A tyrosine with a hydroxyl for hydrogen bonding and a broad ring for nonpolar contact stands out at this mostly helical site, among leucines, valines and charged side chains. It belongs to the target, an RNA polymerase sigma factor 70 region 4 type 2 domain-containing protein from Mycobacteriaceae. The binder is a 92-residue minibinder that meets it with two helices. All structures here are computed, so every effect on binding is a prediction and not a measurement.

Target sequence: MSAFDDAALRYEAALRRLPDAHSLALRLRGAGVADEVICQYLQIEPEGLDSVLELARQKLDAELQKFPKP

Starting binder sequence: MKSSKSSSSSKSSRRRRRREQKKIARKMIKIFNKEFEKIEKAYESLDPDDEEAYEEAIKEYREYLAKTEKLLKLIVKYEESGNYEELLEELD

Computed backbone of the complex, before any changes:
């Protein structure tokens, strides 16, 4: 398997351990969805988006650290 | 001549858009959760010495990733046109 496939699988597994709203926010941002539209899908005010994304990213990093490195 | 701001994005149109986006978000989350559950079970019972089973599980993960990417890209495509009905059909 390629190194890309392995990294992608770990990333997805970590995303799945987050609350649905946080994982959706990261997925939408990664897909290139505009911030205004992300807020609409999450049903949050624009002022809260940066905080939601930062929290989601912190949780994602914590989950990624739980995977063993070879 | 007439300077106009289109009011096609009125209050009722905005409320309808929010309802449709809520439906789309719920459907996407449901699809991701259902598909991931299959992957999780496959990996949970995986025999590390069974290389064929391992390759099959990786293939299923790759297909899941492609599906999630495709679904997210549909949002980008249809948000430009506002064609939420067609997007919802793609999710079915």
């Amino acid at each position: 398997m390629s190194a890309f496939d392995d990294a992608a699988l770990r990333y997805e597994a970590a995303l799945r351990r987050l609350p649905d709203a946080h994982s959706l926010a990261l997925r939408l941002r990664g897909a290139g969805v505009a911030d205004e539209v992300i807020c609409q899908y999450l049903q949050i005010e624009p002022e809260g988006l940066d905080s939601v994304l930062e929290l989601a990213r912190q949780k994602l990093d914590a989950e990624l650290q739980k995977f063993p490195k070879p | 001549m007439k300077s106009s701001k289109s009011s096609s994005s009125s209050k009722s149109s905005r409320r309808r858009r929010r309802r449709e986006q809520k439906k789309i978000a719920r459907k996407m989350i449901k699809i991701f959760n259902k598909e991931f559950e299959k992957i999780e079970k496959a990996y949970e019972s995986l025999d590390p010495d069974d290389e064929e089973a391992y390759e099959e599980a990786i293939k299923e993960y790759r297909e899941y990733l492609a599906k999630t990417e495709k679904l997210l890209k549909l949002i980008v495509k249809y948000e430009e046109s506002g064609n939420y009905e067609e997007l919802l059909e793609e999710l079915d």

Mutations always refer to the binder. Each candidate is made from the running best, initially the starting design, and compared with it.

What does I29A do in the first helix?

Prediction: Computed binding goes down, and the starting design stays. Alanine still touches target D20, as isoleucine does, but binder N33 loses its hydrogen bond to target R16. A lone methyl group probably fills this part of the interface too sparsely.

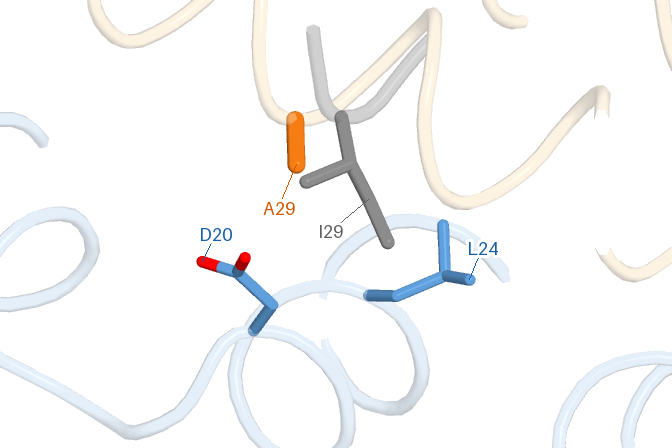
I29A beside target D20 and L24, with the old side chain gray, the new one orange and target residues blue. In every panel, a dashed line is a polar contact in that particular model; the text goes by what most predictions agree on, which may be fewer bonds.

How does L65V + I75D fare in the second helix?

Prediction: It ranks far lower and is dropped. Binder L65 originally lies against target E12, and I75 against target Y41, but the candidate has no reliable docked structure. Burying aspartate's charge beside an aromatic ring could be costly, as could shortening residue 65; the effects cannot be separated.

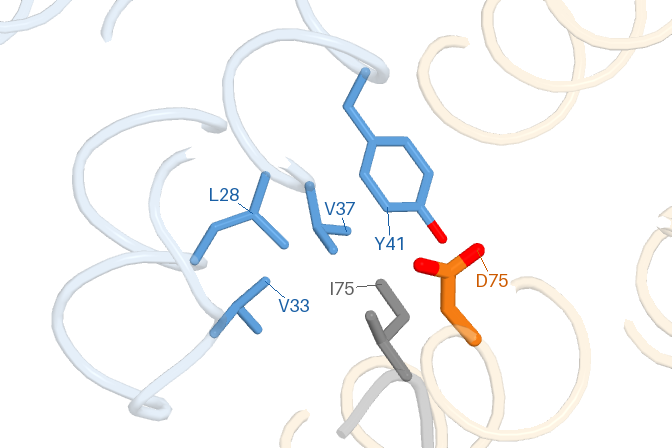
I75D with target L28, V33, V37 and Y41.

What follows from Q21L + A25V + L65E?

Prediction: This is a much poorer predicted binder, again with no trustworthy placement, and it is discarded. Beforehand, binder Q21 hydrogen-bonds to target Q40 and A25 grazes target L24 and Y41. Leucine cannot make that bond, valine needs more room, and glutamate at 65 might repel target E12. Any of these could contribute.

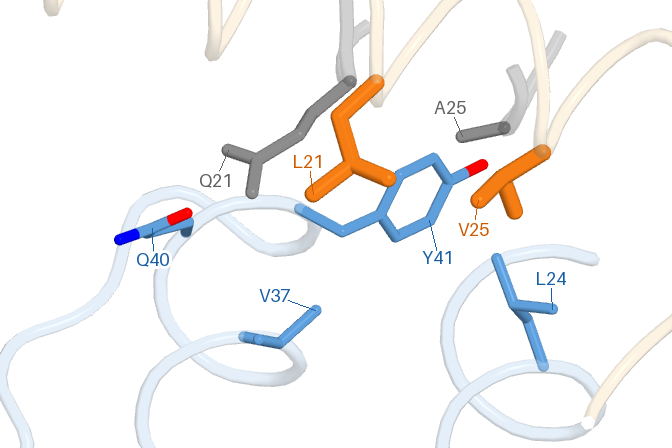
Q21L and A25V with target L24, V37, Q40 and Y41.

Does shortening an acid with E37D matter?

Prediction: The mutation is predicted to be neutral and is not kept. Binder E37 has no consistent partner on the target, whereas aspartate forms a salt bridge with target R16. An exposed ion pair may gain little over the same charges surrounded by water.

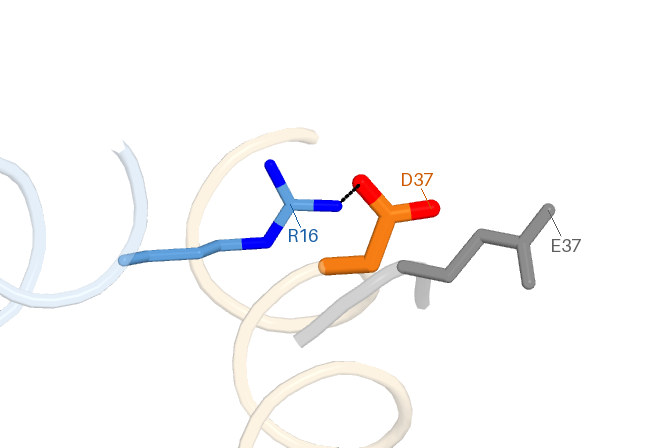
E37D with target R16.

What happens when F36S removes a ring from the first helix?

Prediction: Predicted binding is essentially unchanged, so phenylalanine stays. The ring rests on target A13 and R16; serine keeps touching R16 and adds a hydrogen bond involving the backbone. Binder I29 reaches target L24 and binder E40 reaches target R16, while N33 loses its bond to that arginine. The gains and losses may cancel.

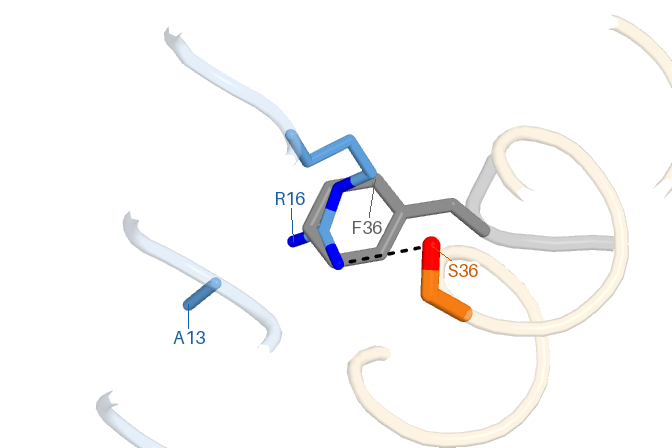
F36S with target A13 and R16.

Where does I29M + I58S rank?

Prediction: It ranks higher and becomes the running best. Methionine keeps isoleucine's contact with target D20 and extends to target L24. At 58, serine trades a contact with target M1 for a hydrogen bond to target D5. A flexible nonpolar chain suits the leucine and a hydroxyl suits the aspartate, though neither mutation can be credited alone.

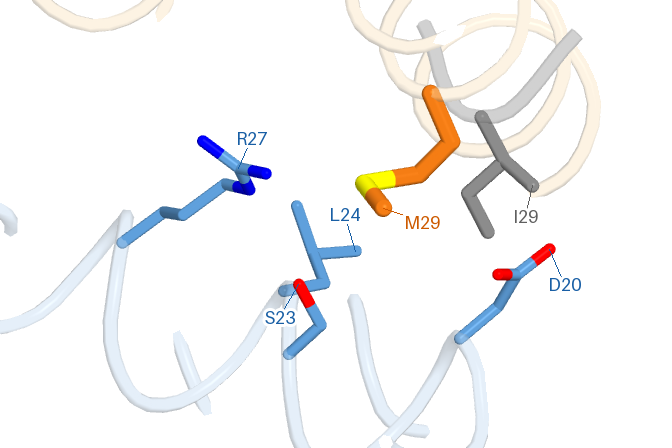
I29M with target D20, S23, L24 and R27.

What is the effect of E40M in the first helix?

Prediction: Predicted binding is reduced, and the mutation is rejected. In the running best, binder E40 forms a salt bridge with target R16; methionine leans on target L9 instead. Binder E37 takes up the arginine, but S58 loses its bond to target D5. The new nonpolar contact apparently does not repay these polar losses.

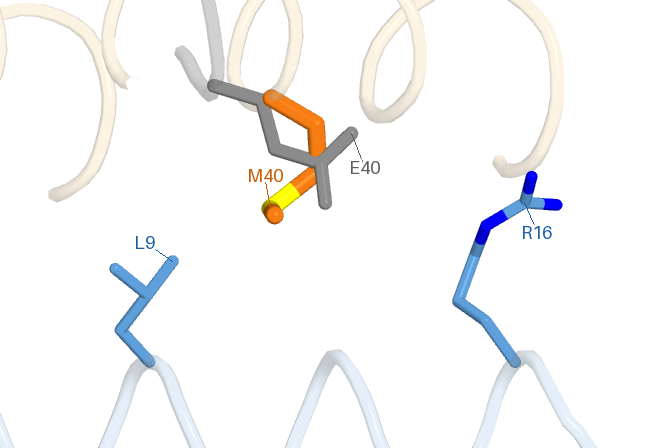
E40M with target L9 and R16.

How does Y43E + Y84W compare?

Prediction: The pair is predicted to be deleterious and is set aside. Residue 43 moves from target M1 to F4, and residue 84, in the third helix, loses its faint contact with target Y41. Binder A57 gains target F4, but S58 and R62 both release target D5, and I75 leaves target V33. A new acid near D5 may unsettle that region.

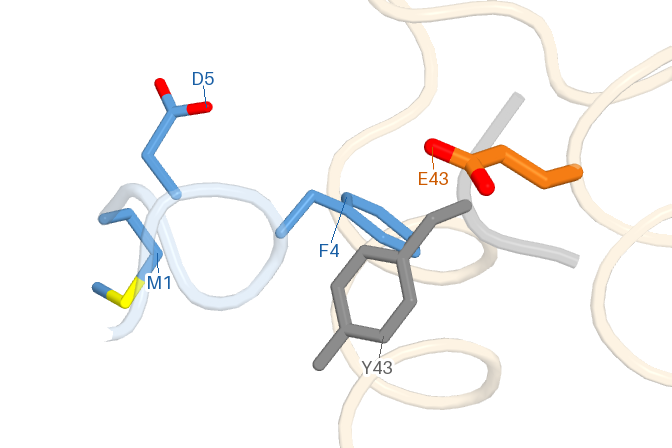
Y43E with target M1, F4 and D5.

Does S3L, in the binder's N-terminal loop, make a difference?

Prediction: It ranks about level and is not carried forward. Neither serine nor leucine holds any lasting contact with the target, so the added nonpolar surface presumably has nothing to cover.

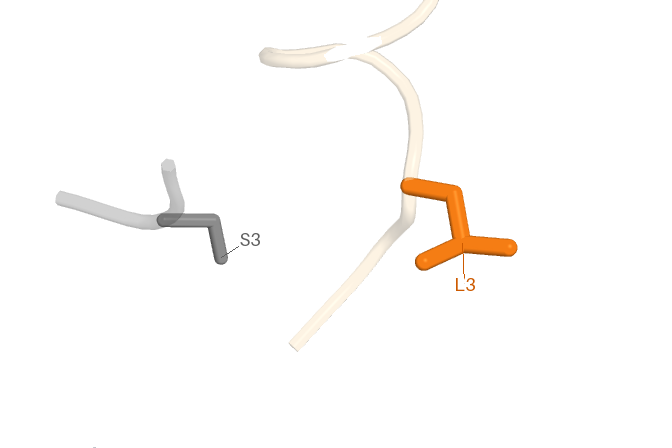
S3L with the old binder laid onto the new pose and no target residue close enough to draw.

What comes of R62L + E79K in the second helix?

Prediction: Computed binding drops, and the running best stands. Leucine gives up arginine's salt bridge with target D5. Lysine pairs with target E36 and touches target V37 and Q40, but lacks glutamate's hydrogen bond and contact with target Y41. Binder Q21, Y43 and Y61 also lose interactions. Disturbing both ends of the site may outweigh the new ion pair.

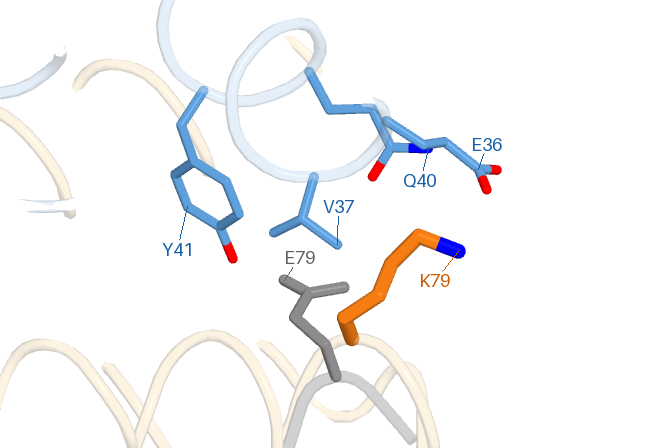
E79K with target E36, V37, Q40 and Y41.

How does Q21R + Y61L + L72I perform?

Prediction: It is a far better predicted binder and takes over as the running best. Arginine still lies along target Q40 and Y41, without glutamine's hydrogen bond. Leucine at 61 touches target D5 and L9, replacing a tyrosine bonded to the backbone of target A8 and L9. Isoleucine at 72 keeps target R27 and L28 but loses A31.

Elsewhere, binder N33 bonds to target D20 and binder E37 pairs with target R16, while I75 and V76 leave target V33. The smaller residue 61 may let the helices seat better, but the contacts do not clearly explain so large a gain, and the credit belongs to the set.

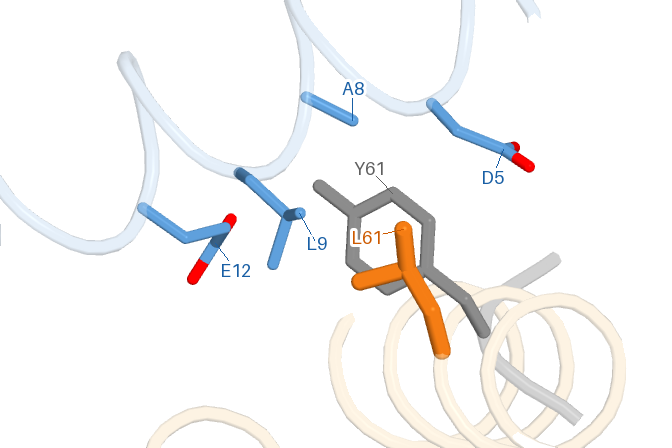
Y61L with target D5, A8, L9 and E12.

What about R21E + A25V + Y43D, all in the first helix?

Prediction: Computed binding falls steeply, and none is kept. Glutamate still touches target Q40 and Y41, valine presses more fully on target L24 and Y41, and residue 43 swaps target M1 for F4. Binder N33 loses target D20, while R62 and L65 lose target F4. Extra negative charge may be unwelcome on an already acidic target, or valine may crowd the interface.

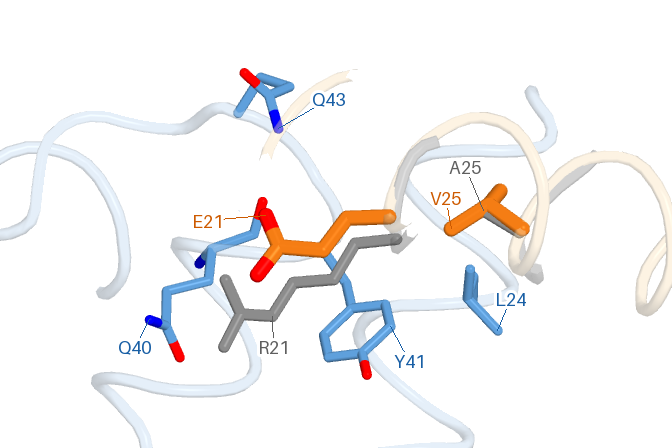
R21E and A25V with target L24, Q40, Y41 and Q43.

How is R21K + R62K + Y64S ranked?

Prediction: It ranks much lower and is discarded. Lysine at 21 adds a hydrogen bond to target Q40, but lysine at 62 loses target S2, F4 and D5 and only brushes L9. Serine bonds to target R16 in place of tyrosine's bonds to target E12 and R27. The binder shifts, and its F36 leaves target L9 and E12. Losing the tyrosine's reach may matter, though it is never tested alone.

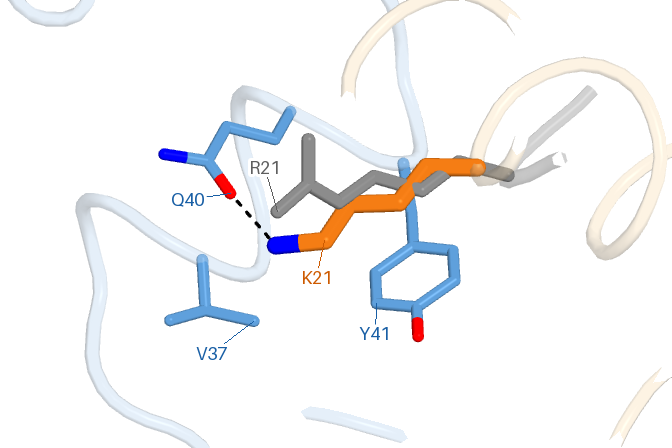
R21K with target V37, Q40 and Y41.

What does I75M do in the second helix?

Prediction: Predicted binding is improved, giving a new running best. Methionine keeps isoleucine's contacts with target L28 and Y41 and also reaches V33. Binder I72 regains target A31 and N33 adds a backbone hydrogen bond with target R16, while K22 leaves target Q43. The unbranched chain probably adapts better to this nonpolar patch.

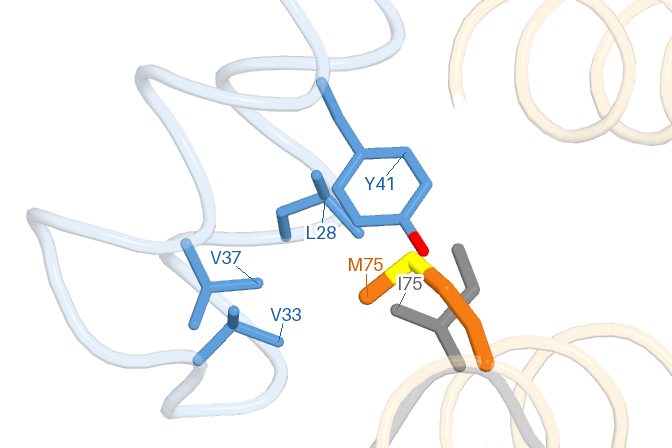
I75M with target L28, V33, V37 and Y41.

Does S13G + E37D change the ranking?

Prediction: The candidate ranks about the same and is not adopted. Residue 13 stays clear of the target, and either acid at 37 pairs with target R16. Binder F36 gains that arginine, while N33 loses its bond to it and Y54 leaves target M1. Again, the acid's length seems unimportant.

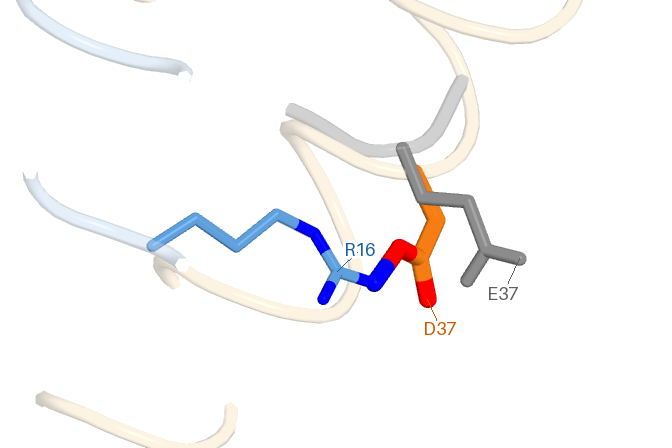
E37D with target R16.

What results from removing charges with E37Q + R62I + E79Q?

Prediction: The set is predicted to be neutral, leaving the running best in place. The salt bridges to target R16 from 37 and to target D5 from 62 disappear. Glutamine at 79 still lies against target V37 and Y41 but bonds to Q40 instead of Y41. New hydrogen bonds from binder R21 to target Q40 and from M75 to target Y41 may compensate. Neither lost bridge appears indispensable.

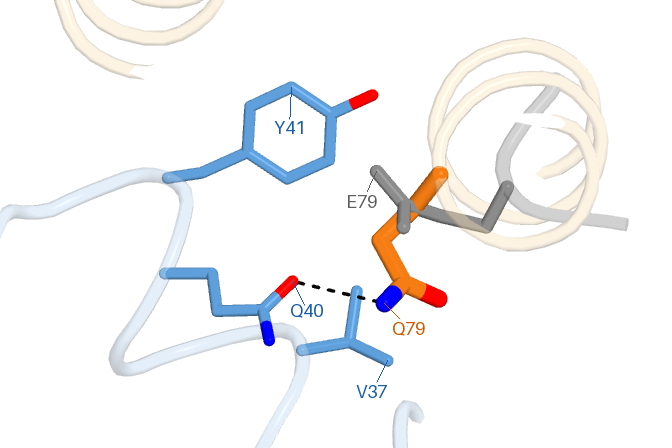
E79Q with target V37, Q40 and Y41.

How do the rings of M29Y + L61H + M75W fare?

Prediction: They are predicted to be strongly deleterious together and are dropped. Tyrosine keeps target D20 and L24, adding a bond to the D20 backbone, and histidine keeps target D5 and L9. Tryptophan exchanges target V33 for L24 and bonds to Y41. However, binder Y43, R62 and L65 lose contacts with target M1, S2 and F4, respectively. Rigid rings may prop the interface open despite making local bonds.

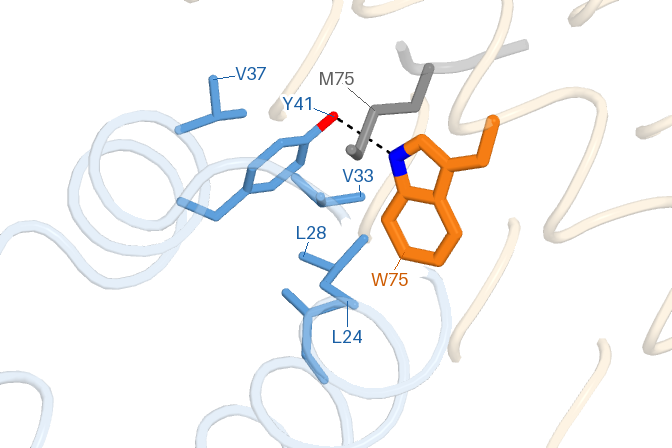
M75W with target L24, L28, V33, V37 and Y41.

What is the effect of F36L in the first helix?

Prediction: Computed binding holds steady, and phenylalanine is retained. The ring covers target L9, E12 and A13, whereas leucine touches E12 and R16. Together with the serine result, this suggests that position 36 does not need an aromatic residue.

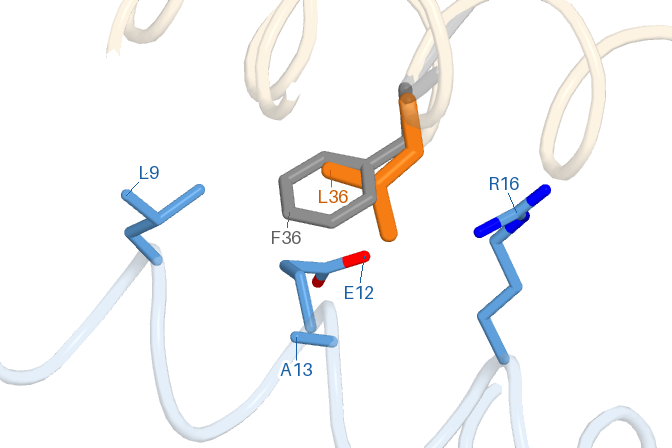
F36L with target L9, E12, A13 and R16.

The best design overall carries Q21R + I29M + I58S + Y61L + L72I + I75M. It ranks far higher than the start, and its interface is modelled with confidence.

Final binder sequence: MKSSKSSSSSKSSRRRRRRERKKIARKMMKIFNKEFEKIEKAYESLDPDDEEAYEEASKELREYLAKTEKLIKLMVKYEESGNYEELLEELD

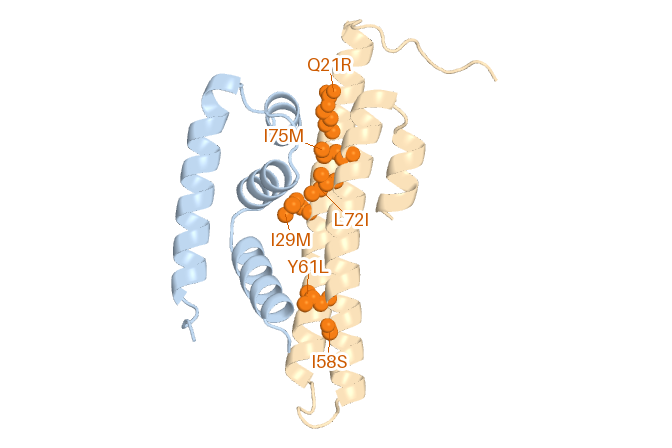
The whole final complex, with the target pale blue, the binder pale orange and side chains that differ from the start as orange spheres.

For this target, the predictions favor flexible nonpolar side chains over its hydrophobic patch. The clearest case is methionine at binder 75, against target L28, V33 and Y41. Methionine at 29 beside target L24, isoleucine at 72 beside target L28, and arginine at 21 along target Q40 and Y41 are favored as parts of sets. So are leucine at 61 against target L9 and serine at 58 bonded to target D5.

The predictions also favor keeping glutamate at binder 40 for target R16 and, less certainly, Y43 beside target M1 and L9, and Y64 and L65 beside target E12. Binder positions 3, 13, 36 and 37 tolerate the changes tried, and 62 and 79 can lose their charges in at least one combination.

Alanine at 29 and methionine at 40 each reduce predicted binding. On evidence from combinations only, the predictions also argue against acids at 21, 43, 65 and 75, valine at 25 or 65, serine at 64, and rings introduced together at 29, 61 and 75.